Designing a minibinder for an NAD-dependent epimerase/dehydratase

The target is an NAD-dependent epimerase/dehydratase family protein from Pseudomonadaceae, possibly a single domain of it. Its site is a largely hydrophobic surface formed by strands and neighboring helices.

Target sequence: MRILLVGAGGFIGRHLHAALRAASHRVLASARRPDPAAPGDWCRLDLAELARDPQAFVWPEGVELVINAAGLLSTDGKQLHEVQHRGACALFELAAAHGARVLQISALGAEP

Starting binder: MSDRELAARFGADAERVAELDALDGDDDAPLEVVFPRDTPLPDAIEFVIDLIRRPSSGRRIIRLVLPLPDGERR

Modelled complex:
């Protein structure tokens, strides 16, 4: 399965990335600033930029599932929470427009 | 096997999530799967692997709530 994994550099994202690749899925990992030396296929995706201009992101070909792990951890809950929410909404709309399903990862205690 | 039945096998609760309805306009309501606080992270990851391996039931959005310790990350 072709999977877009958003927030693959985070705590949960790293675990998912390894497990998905071990299960032989074709994972396109994304981060705000991908490490060019990191193994696997990576692209740049910043949810704040996506919220402002969803059309600027070139949607990867053949993605069947989007996993958003970017909203799990916050060292400052105020600003990151709002940006993550708007970015996630933009991501969901892009996924719907391209026929991809969405798996949203949240932590216990996240507010609606 | 349904997504609800799979969640139950992992000891998780699966309920409809109204706040995601605005993002998914089809007949299948978004599903929230909540793991108990004592669930080991590897078990929750295994659930994800099993979930995505199965054919879709037409459900577009699933929210997965993971048990994270005390909000601290080290």
């Amino acid at each position: 399965m072709r999977i877009l994994l958003v927030g693959a550099g985070g705590f949960i994202g790293r675990h998912l990335h390894a497990a998905l690749r071990a299960a032989s899925h074709r994972v396109l990992a994304s981060a705000r600033r991908p490490d060019p030396a990191a193994p696997g296929d990576w692209c740049r995706l910043d949810l704040a930029e996506l919220a402002r201009d969803p059309q600027a992101f070139v949607w990867p070909e053949g993605v069947e599932l989007v996993i958003n792990a970017a909203g799990l951890l916050s060292t400052d809950g105020k600003q990151l929470h709002e940006v993550q929410h708007r970015g996630a909404c933009a991501l969901f709309e892009l996924a719907a427009a391209h026929g991809a399903r969405v798996l949203q990862i949240s932590a216990l205690g996240a507010e609606p | 096997m349904s997504d609800r039945e799979l969640a139950a096998r992992f000891g998780a609760d699966a309920e409809r999530v109204a706040e995601l309805d605005a993002l998914d306009g089809d007949d299948d309501a978004p599903l929230e799967v909540v793991f108990p606080r004592d669930t080991p992270l590897p078990d929750a990851i295994e659930f994800v692997i099993d979930l995505i391996r199965r054919p879709s039931s037409g459900r577009r959005i699933i929210r997965l709530v993971l048990p994270l310790p005390d909000g601290e990350r080290r």

The binder's third strand pairs with the target backbone from Val102 to Leu108, while its second helix lies against target residues including His15, Leu16 and Leu20. Nothing here is measured experimentally; structures and binding effects are computational predictions. Each trial makes substitutions in the template, the best binder so far, and only a predicted improvement replaces it.

Q: Can you tell me whether Glu19→Arg + Ile49→Leu + Leu66→Ile improves or worsens binding?

A: Neither; the prediction looks neutral. Leu49 still meets target Ala19 and Leu20, and Arg19 makes no lasting contact. Ile66 reaches target Ile12 as binder Leu41 loses it, possibly an even trade.

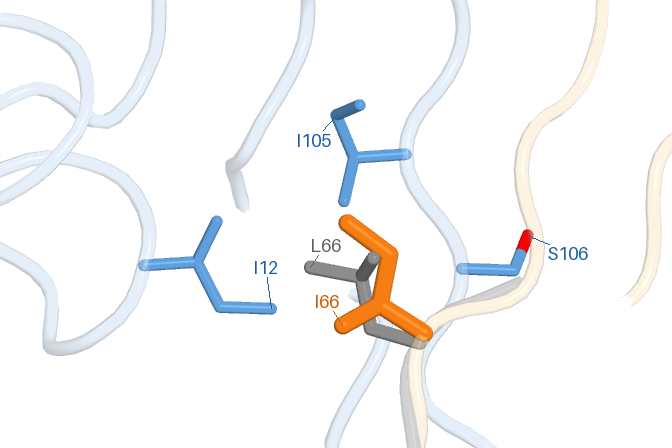
Leu66→Ile, with the old side chain gray, the new one orange, and target Ile12, Ile105 and Ser106 blue. The close-ups each come from a single predicted structure, whose polar contacts are dashed; the text goes by what most predictions agree on, which may be fewer bonds.

Q: How does Leu66→Ile + Arg74→Gln fare compared with the template?

A: It is predicted to fare better and becomes the template. Ile66 trades target Ile105 for Ile12, binder Leu68 gains target Phe11, and Gln74 has no stable partner. Ile66 also appears in the preceding neutral trial, so neither substitution can take sole credit.

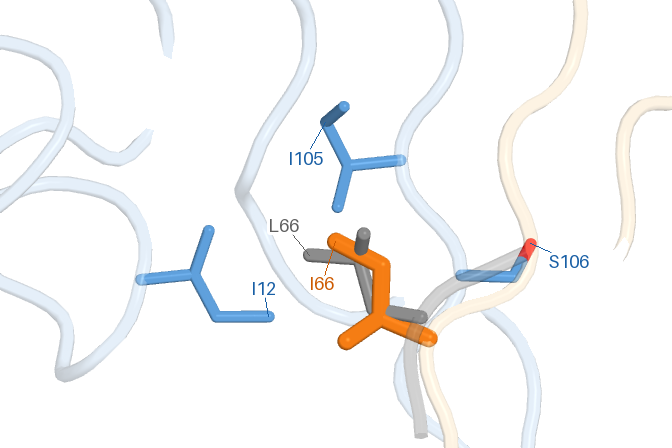
Leu66→Ile beside target Ile12, Ile105 and Ser106.

Q: Does Ile52→Val + Arg59→Gln + Glu72→Arg help or hurt?

A: It hurts predicted binding. Val52 keeps target His25 and Leu65 and adds Met1, while binder positions 59 and 72 lose faint contacts with target Arg101 and Gly109. The smaller valine may fill its space less well, though the contacts do not establish this.

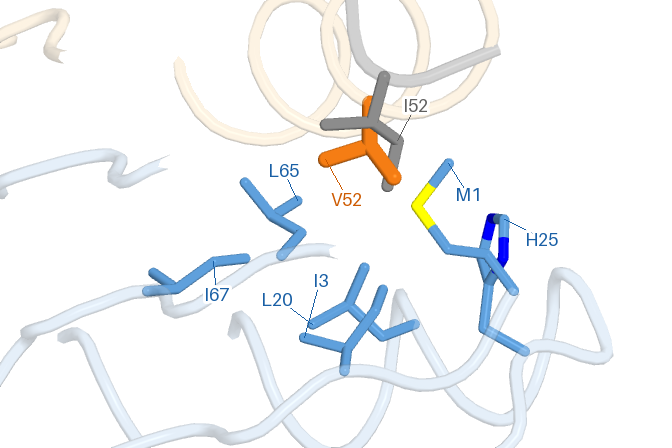
Ile52→Val among target Met1, Ile3, His25 and Leu65.

Q: Is the Leu41→Lys + Ile49→Phe + Glu72→Arg variant a stronger binder?

A: No, it is predicted to be weaker. Lys41 brings charge beside target Phe11 and His15, and Phe49 brings bulk against target Ala19 and Leu20. Binder Ile45 loses target Leu16 and binder Ile52 loses target His25, suggesting a less well seated helix.

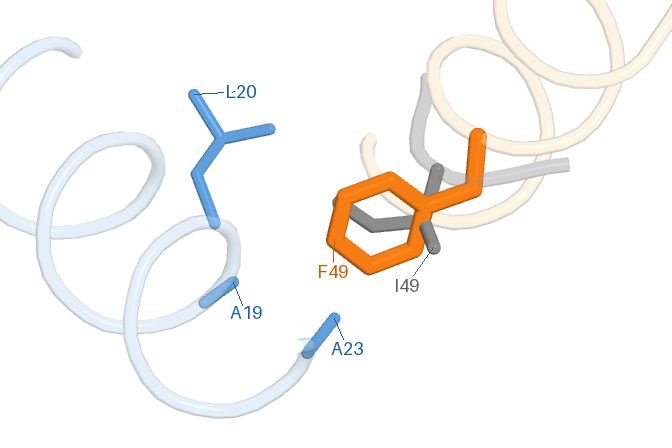
Ile49→Phe beside target Ala19, Leu20 and Ala23.

Q: Does Ile45→Val + Leu64→Ile + Pro67→Tyr improve or worsen binding?

A: It improves predicted binding, and all three carry forward. Tyr67 rests against target Leu108, which proline only grazes. Val45 keeps target Leu16 but loses His15, and Ile64 gives up target Leu103 as binder Leu51 picks it up. Binder Gln74 also gains a backbone hydrogen bond to target Phe11. Isoleucine and tyrosine both suit strands and may steady the pairing, but their effects are not separated.

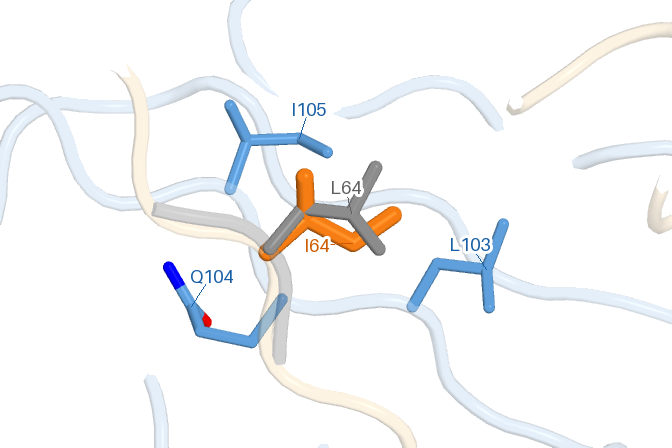
Leu64→Ile beside target Leu103, Gln104 and Ile105.

Q: Could you describe how Ile52→Gln + Ile64→Val fares against the template?

A: It fares far worse in the prediction. The binder shifts: Gln52 leaves target His25 and Leu65 for Arg101, and binder Leu41 and Val48 lose their hold on the target helix. Val64 preserves the strand contacts, so polar glutamine in a hydrophobic spot is the likelier cause.

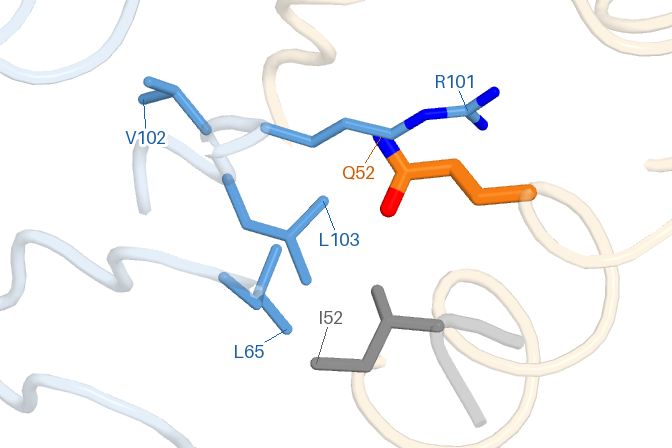
Ile52→Gln near target Leu65, Arg101 and Leu103, with the old binder overlaid on the new pose.

Q: Does Arg59→Lys + Arg63→Gln help or hurt?

A: It is predicted to hurt. Lys59 still brushes target Arg101, and Gln63 keeps target Gln104 and adds Ser106, which explains little. Nearby, binder Arg60 loses target Ala96 and its hydrogen bond to the target's Ala100 backbone, which may contribute.

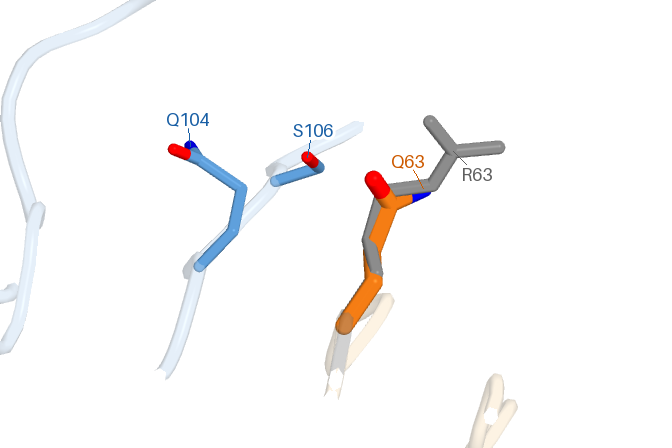
Arg63→Gln beside target Gln104 and Ser106.

Q: Is the Ala22→Gly + Leu23→Tyr + Asp24→Pro variant a stronger binder?

A: Yes, it is predicted to be stronger and becomes the template. Tyr23 replaces leucine against target Phe92, offering an aromatic partner. Gly22 and Pro24 make no lasting contact but may reshape the loop. Binder Ile61 gains target Phe92 and Val102, and binder Arg59 takes over target Ala96 from its neighbor Arg60.

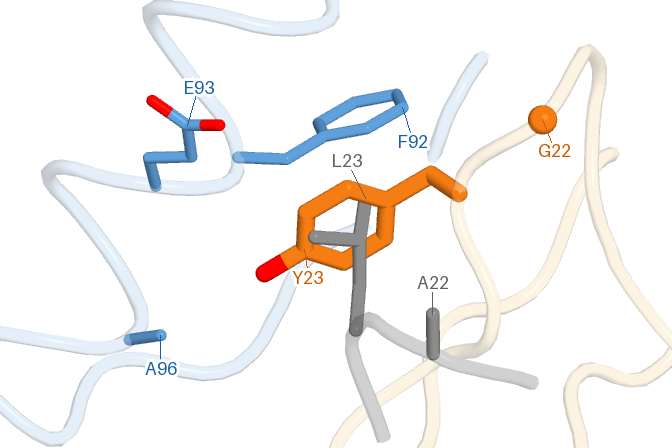
Leu23→Tyr + Ala22→Gly near target Phe92, Glu93 and Ala96, with the old binder overlaid on the new pose.

Q: Can you tell me whether Ile62→Leu + Ile64→Met improves or worsens binding?

A: It greatly worsens predicted binding. The backbone hydrogen bonds survive and Met64 adds target Leu103, but binder Leu51, Arg59 and Ile61 lose target Leu103, Ala96 and Phe92, respectively. Both substitutions remove beta-branching, the fork next to the backbone that favors strands, which may unsettle the surrounding fit.

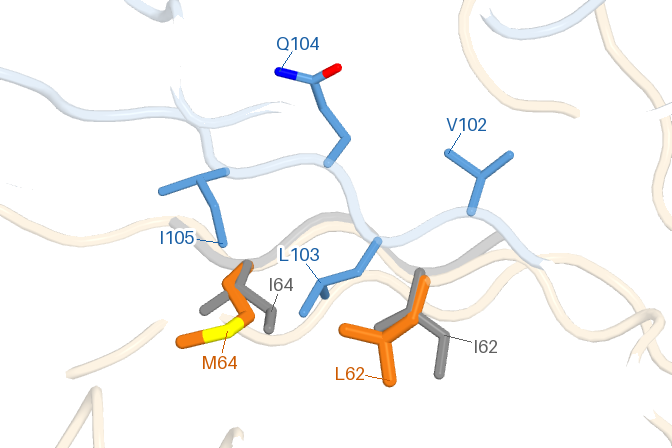
Ile62→Leu + Ile64→Met along target Val102 to Ile105.

Q: How does Arg59→Phe + Tyr67→Leu fare compared with the template?

A: It is predicted to fare far worse. Phe59 gives up target Ala96 and only skims Arg101. Leu67 still meets target Leu108, but binder Glu72 loses target Phe11. Either substitution could be responsible.

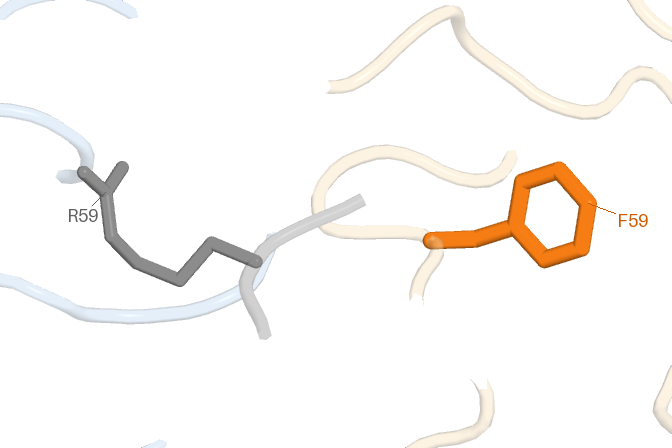
Arg59→Phe, with the old binder overlaid on the new pose and no target residue near enough to draw.

Q: Does Leu20→Ile + Asp21→Glu + Asp70→Pro help or hurt?

A: Neither, by prediction, so the template stays. Ile20 only grazes target Phe92, Glu21 keeps target His85, and Pro70 drops a faint contact with target Ala110. These loop positions seem to tolerate some change.

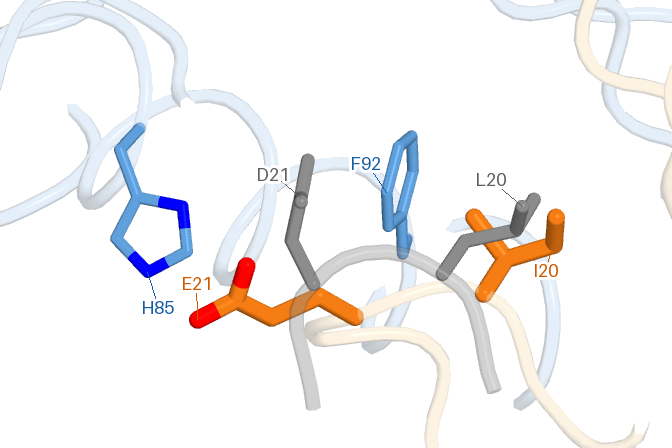
Leu20→Ile + Asp21→Glu near target His85 and Phe92.

Q: Is the Tyr23→Arg + Ile49→Lys + Arg63→Gln variant a stronger binder?

A: No, it is predicted to be far weaker. Arg23 loses target Phe92, as does binder Ile61, and Lys49 scarcely reaches target Ala19 and Leu20. Gln63 retains its partners, so charge at these hydrophobic patches is the likelier problem.

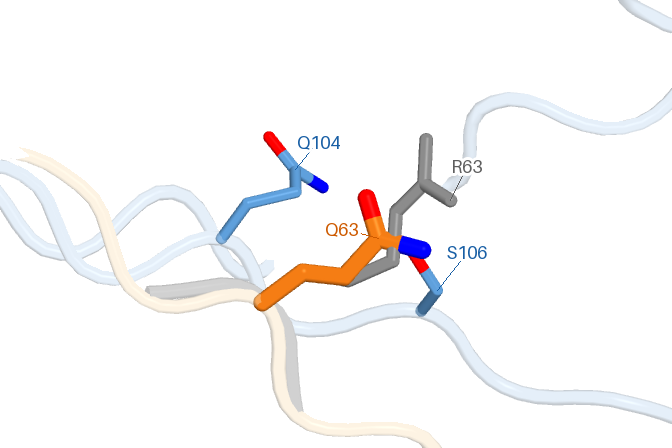
Arg63→Gln with target Gln104 and Ser106.

Q: Does Arg16→Pro + Asp21→Glu + Ile52→Val improve or worsen binding?

A: It sharply worsens computed binding. Glu21 loses target His85 this time, while Val52 keeps target His25 and Leu65. Pro16 has no lasting target contact but might distort the binder's first strand, since proline lacks a backbone hydrogen bond donor. The contacts alone do not explain so large a drop.

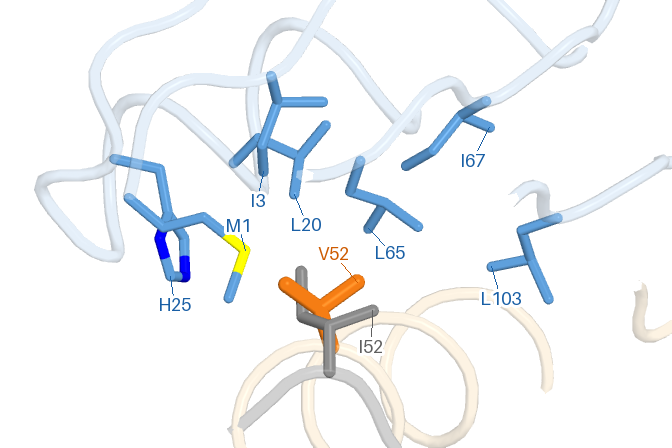
Ile52→Val among target Met1, His25, Leu65 and Leu103.

Q: Could you describe how Leu51→Arg + Ser56→Glu fares against the template?

A: It fares about equally in the prediction and is not kept. Arg51 gives up target Leu103 and sits near the like charge of target Arg101, while Glu56 forms a salt bridge with that same arginine. Gain and cost may cancel.

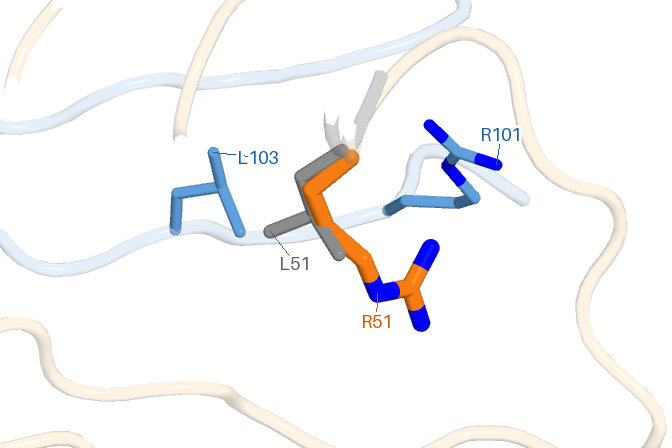
Leu51→Arg near target Arg101 and Leu103.

Q: Does Ile49→Val + Leu51→Asp + Leu68→Met help or hurt?

A: It hurts predicted binding badly. The shorter Val49 loses target Leu20, and the charged Asp51 loses target Leu103. Met68 keeps leucine's contacts and adds target Ala110, so thinner hydrophobic coverage by the helix is a plausible cause.

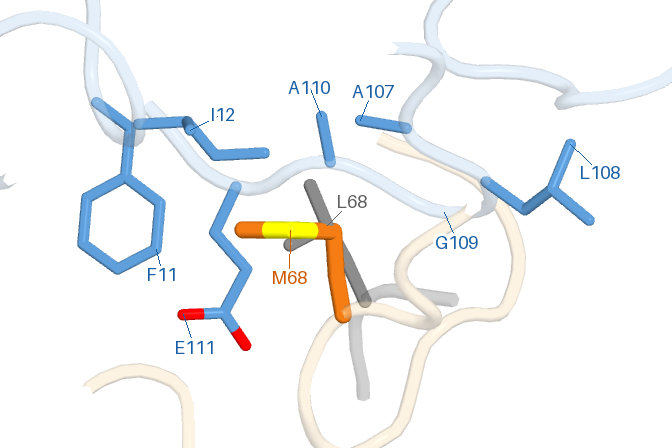
Leu68→Met among target Phe11, Ile12, Ala107, Leu108 and Ala110.

Q: Is the Asp21→Ser + Ser56→Tyr + Ile64→Gln variant a stronger binder?

A: No, it is expected to be much weaker. Ser21 hardly reaches target His85, while Tyr56 stays against target Arg101. Gln64 preserves the backbone pairing but sets a polar side chain against target Ile105, probably a poor match. Binder Leu51, Arg59 and Ile61 also lose hydrophobic contacts.

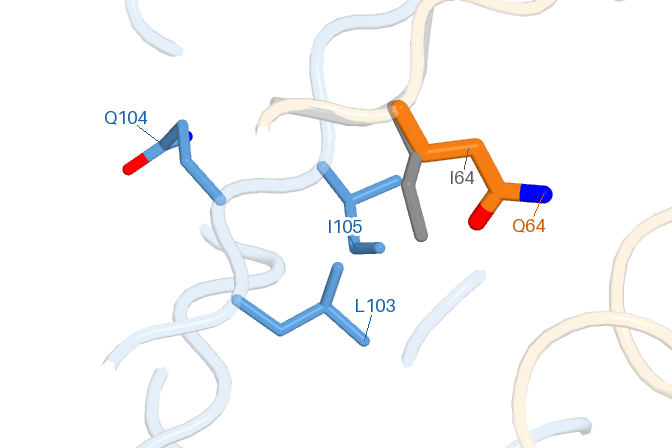
Ile64→Gln beside target Leu103, Gln104 and Ile105.

The best design overall carries Ala22→Gly + Leu23→Tyr + Asp24→Pro + Ile45→Val + Leu64→Ile + Leu66→Ile + Pro67→Tyr + Arg74→Gln. It is predicted to bind far better than the starting binder, with a confidently modelled interface.

Final binder: MSDRELAARFGADAERVAELDGYPGDDDAPLEVVFPRDTPLPDAVEFVIDLIRRPSSGRRIIRIVIYLPDGERQ

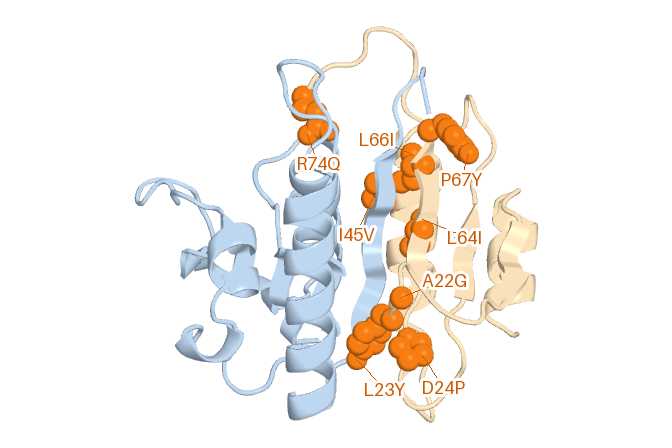
The whole final complex, with the target pale blue, the binder pale orange, and side chains that differ from the start as orange spheres.

The predictions favor a binder strand, positions 62 to 68, that hydrogen-bonds along target Val102 to Leu108, with isoleucine at 62, 64 and 66, tyrosine at 67, and leucine at 68 reaching target Phe11 and Ile12. Beside it they favor an aliphatic helix face at binder positions 41, 45, 48, 49, 51 and 52, notably isoleucine or leucine at 49 and isoleucine at 52. In the loops, they favor binder Tyr23 and Ile61 against target Phe92, and binder Arg59 against target Ala96.

They disfavor charge at binder positions 23, 41 and 49, a smaller or bulkier residue at 49, a smaller or polar one at 52, and replacing Arg59, Ile62 or Ile64. Charge at 51 is tolerated only in the trial that also adds a salt bridge to target Arg101. Because every trial combines substitutions, these preferences for individual positions remain inferences.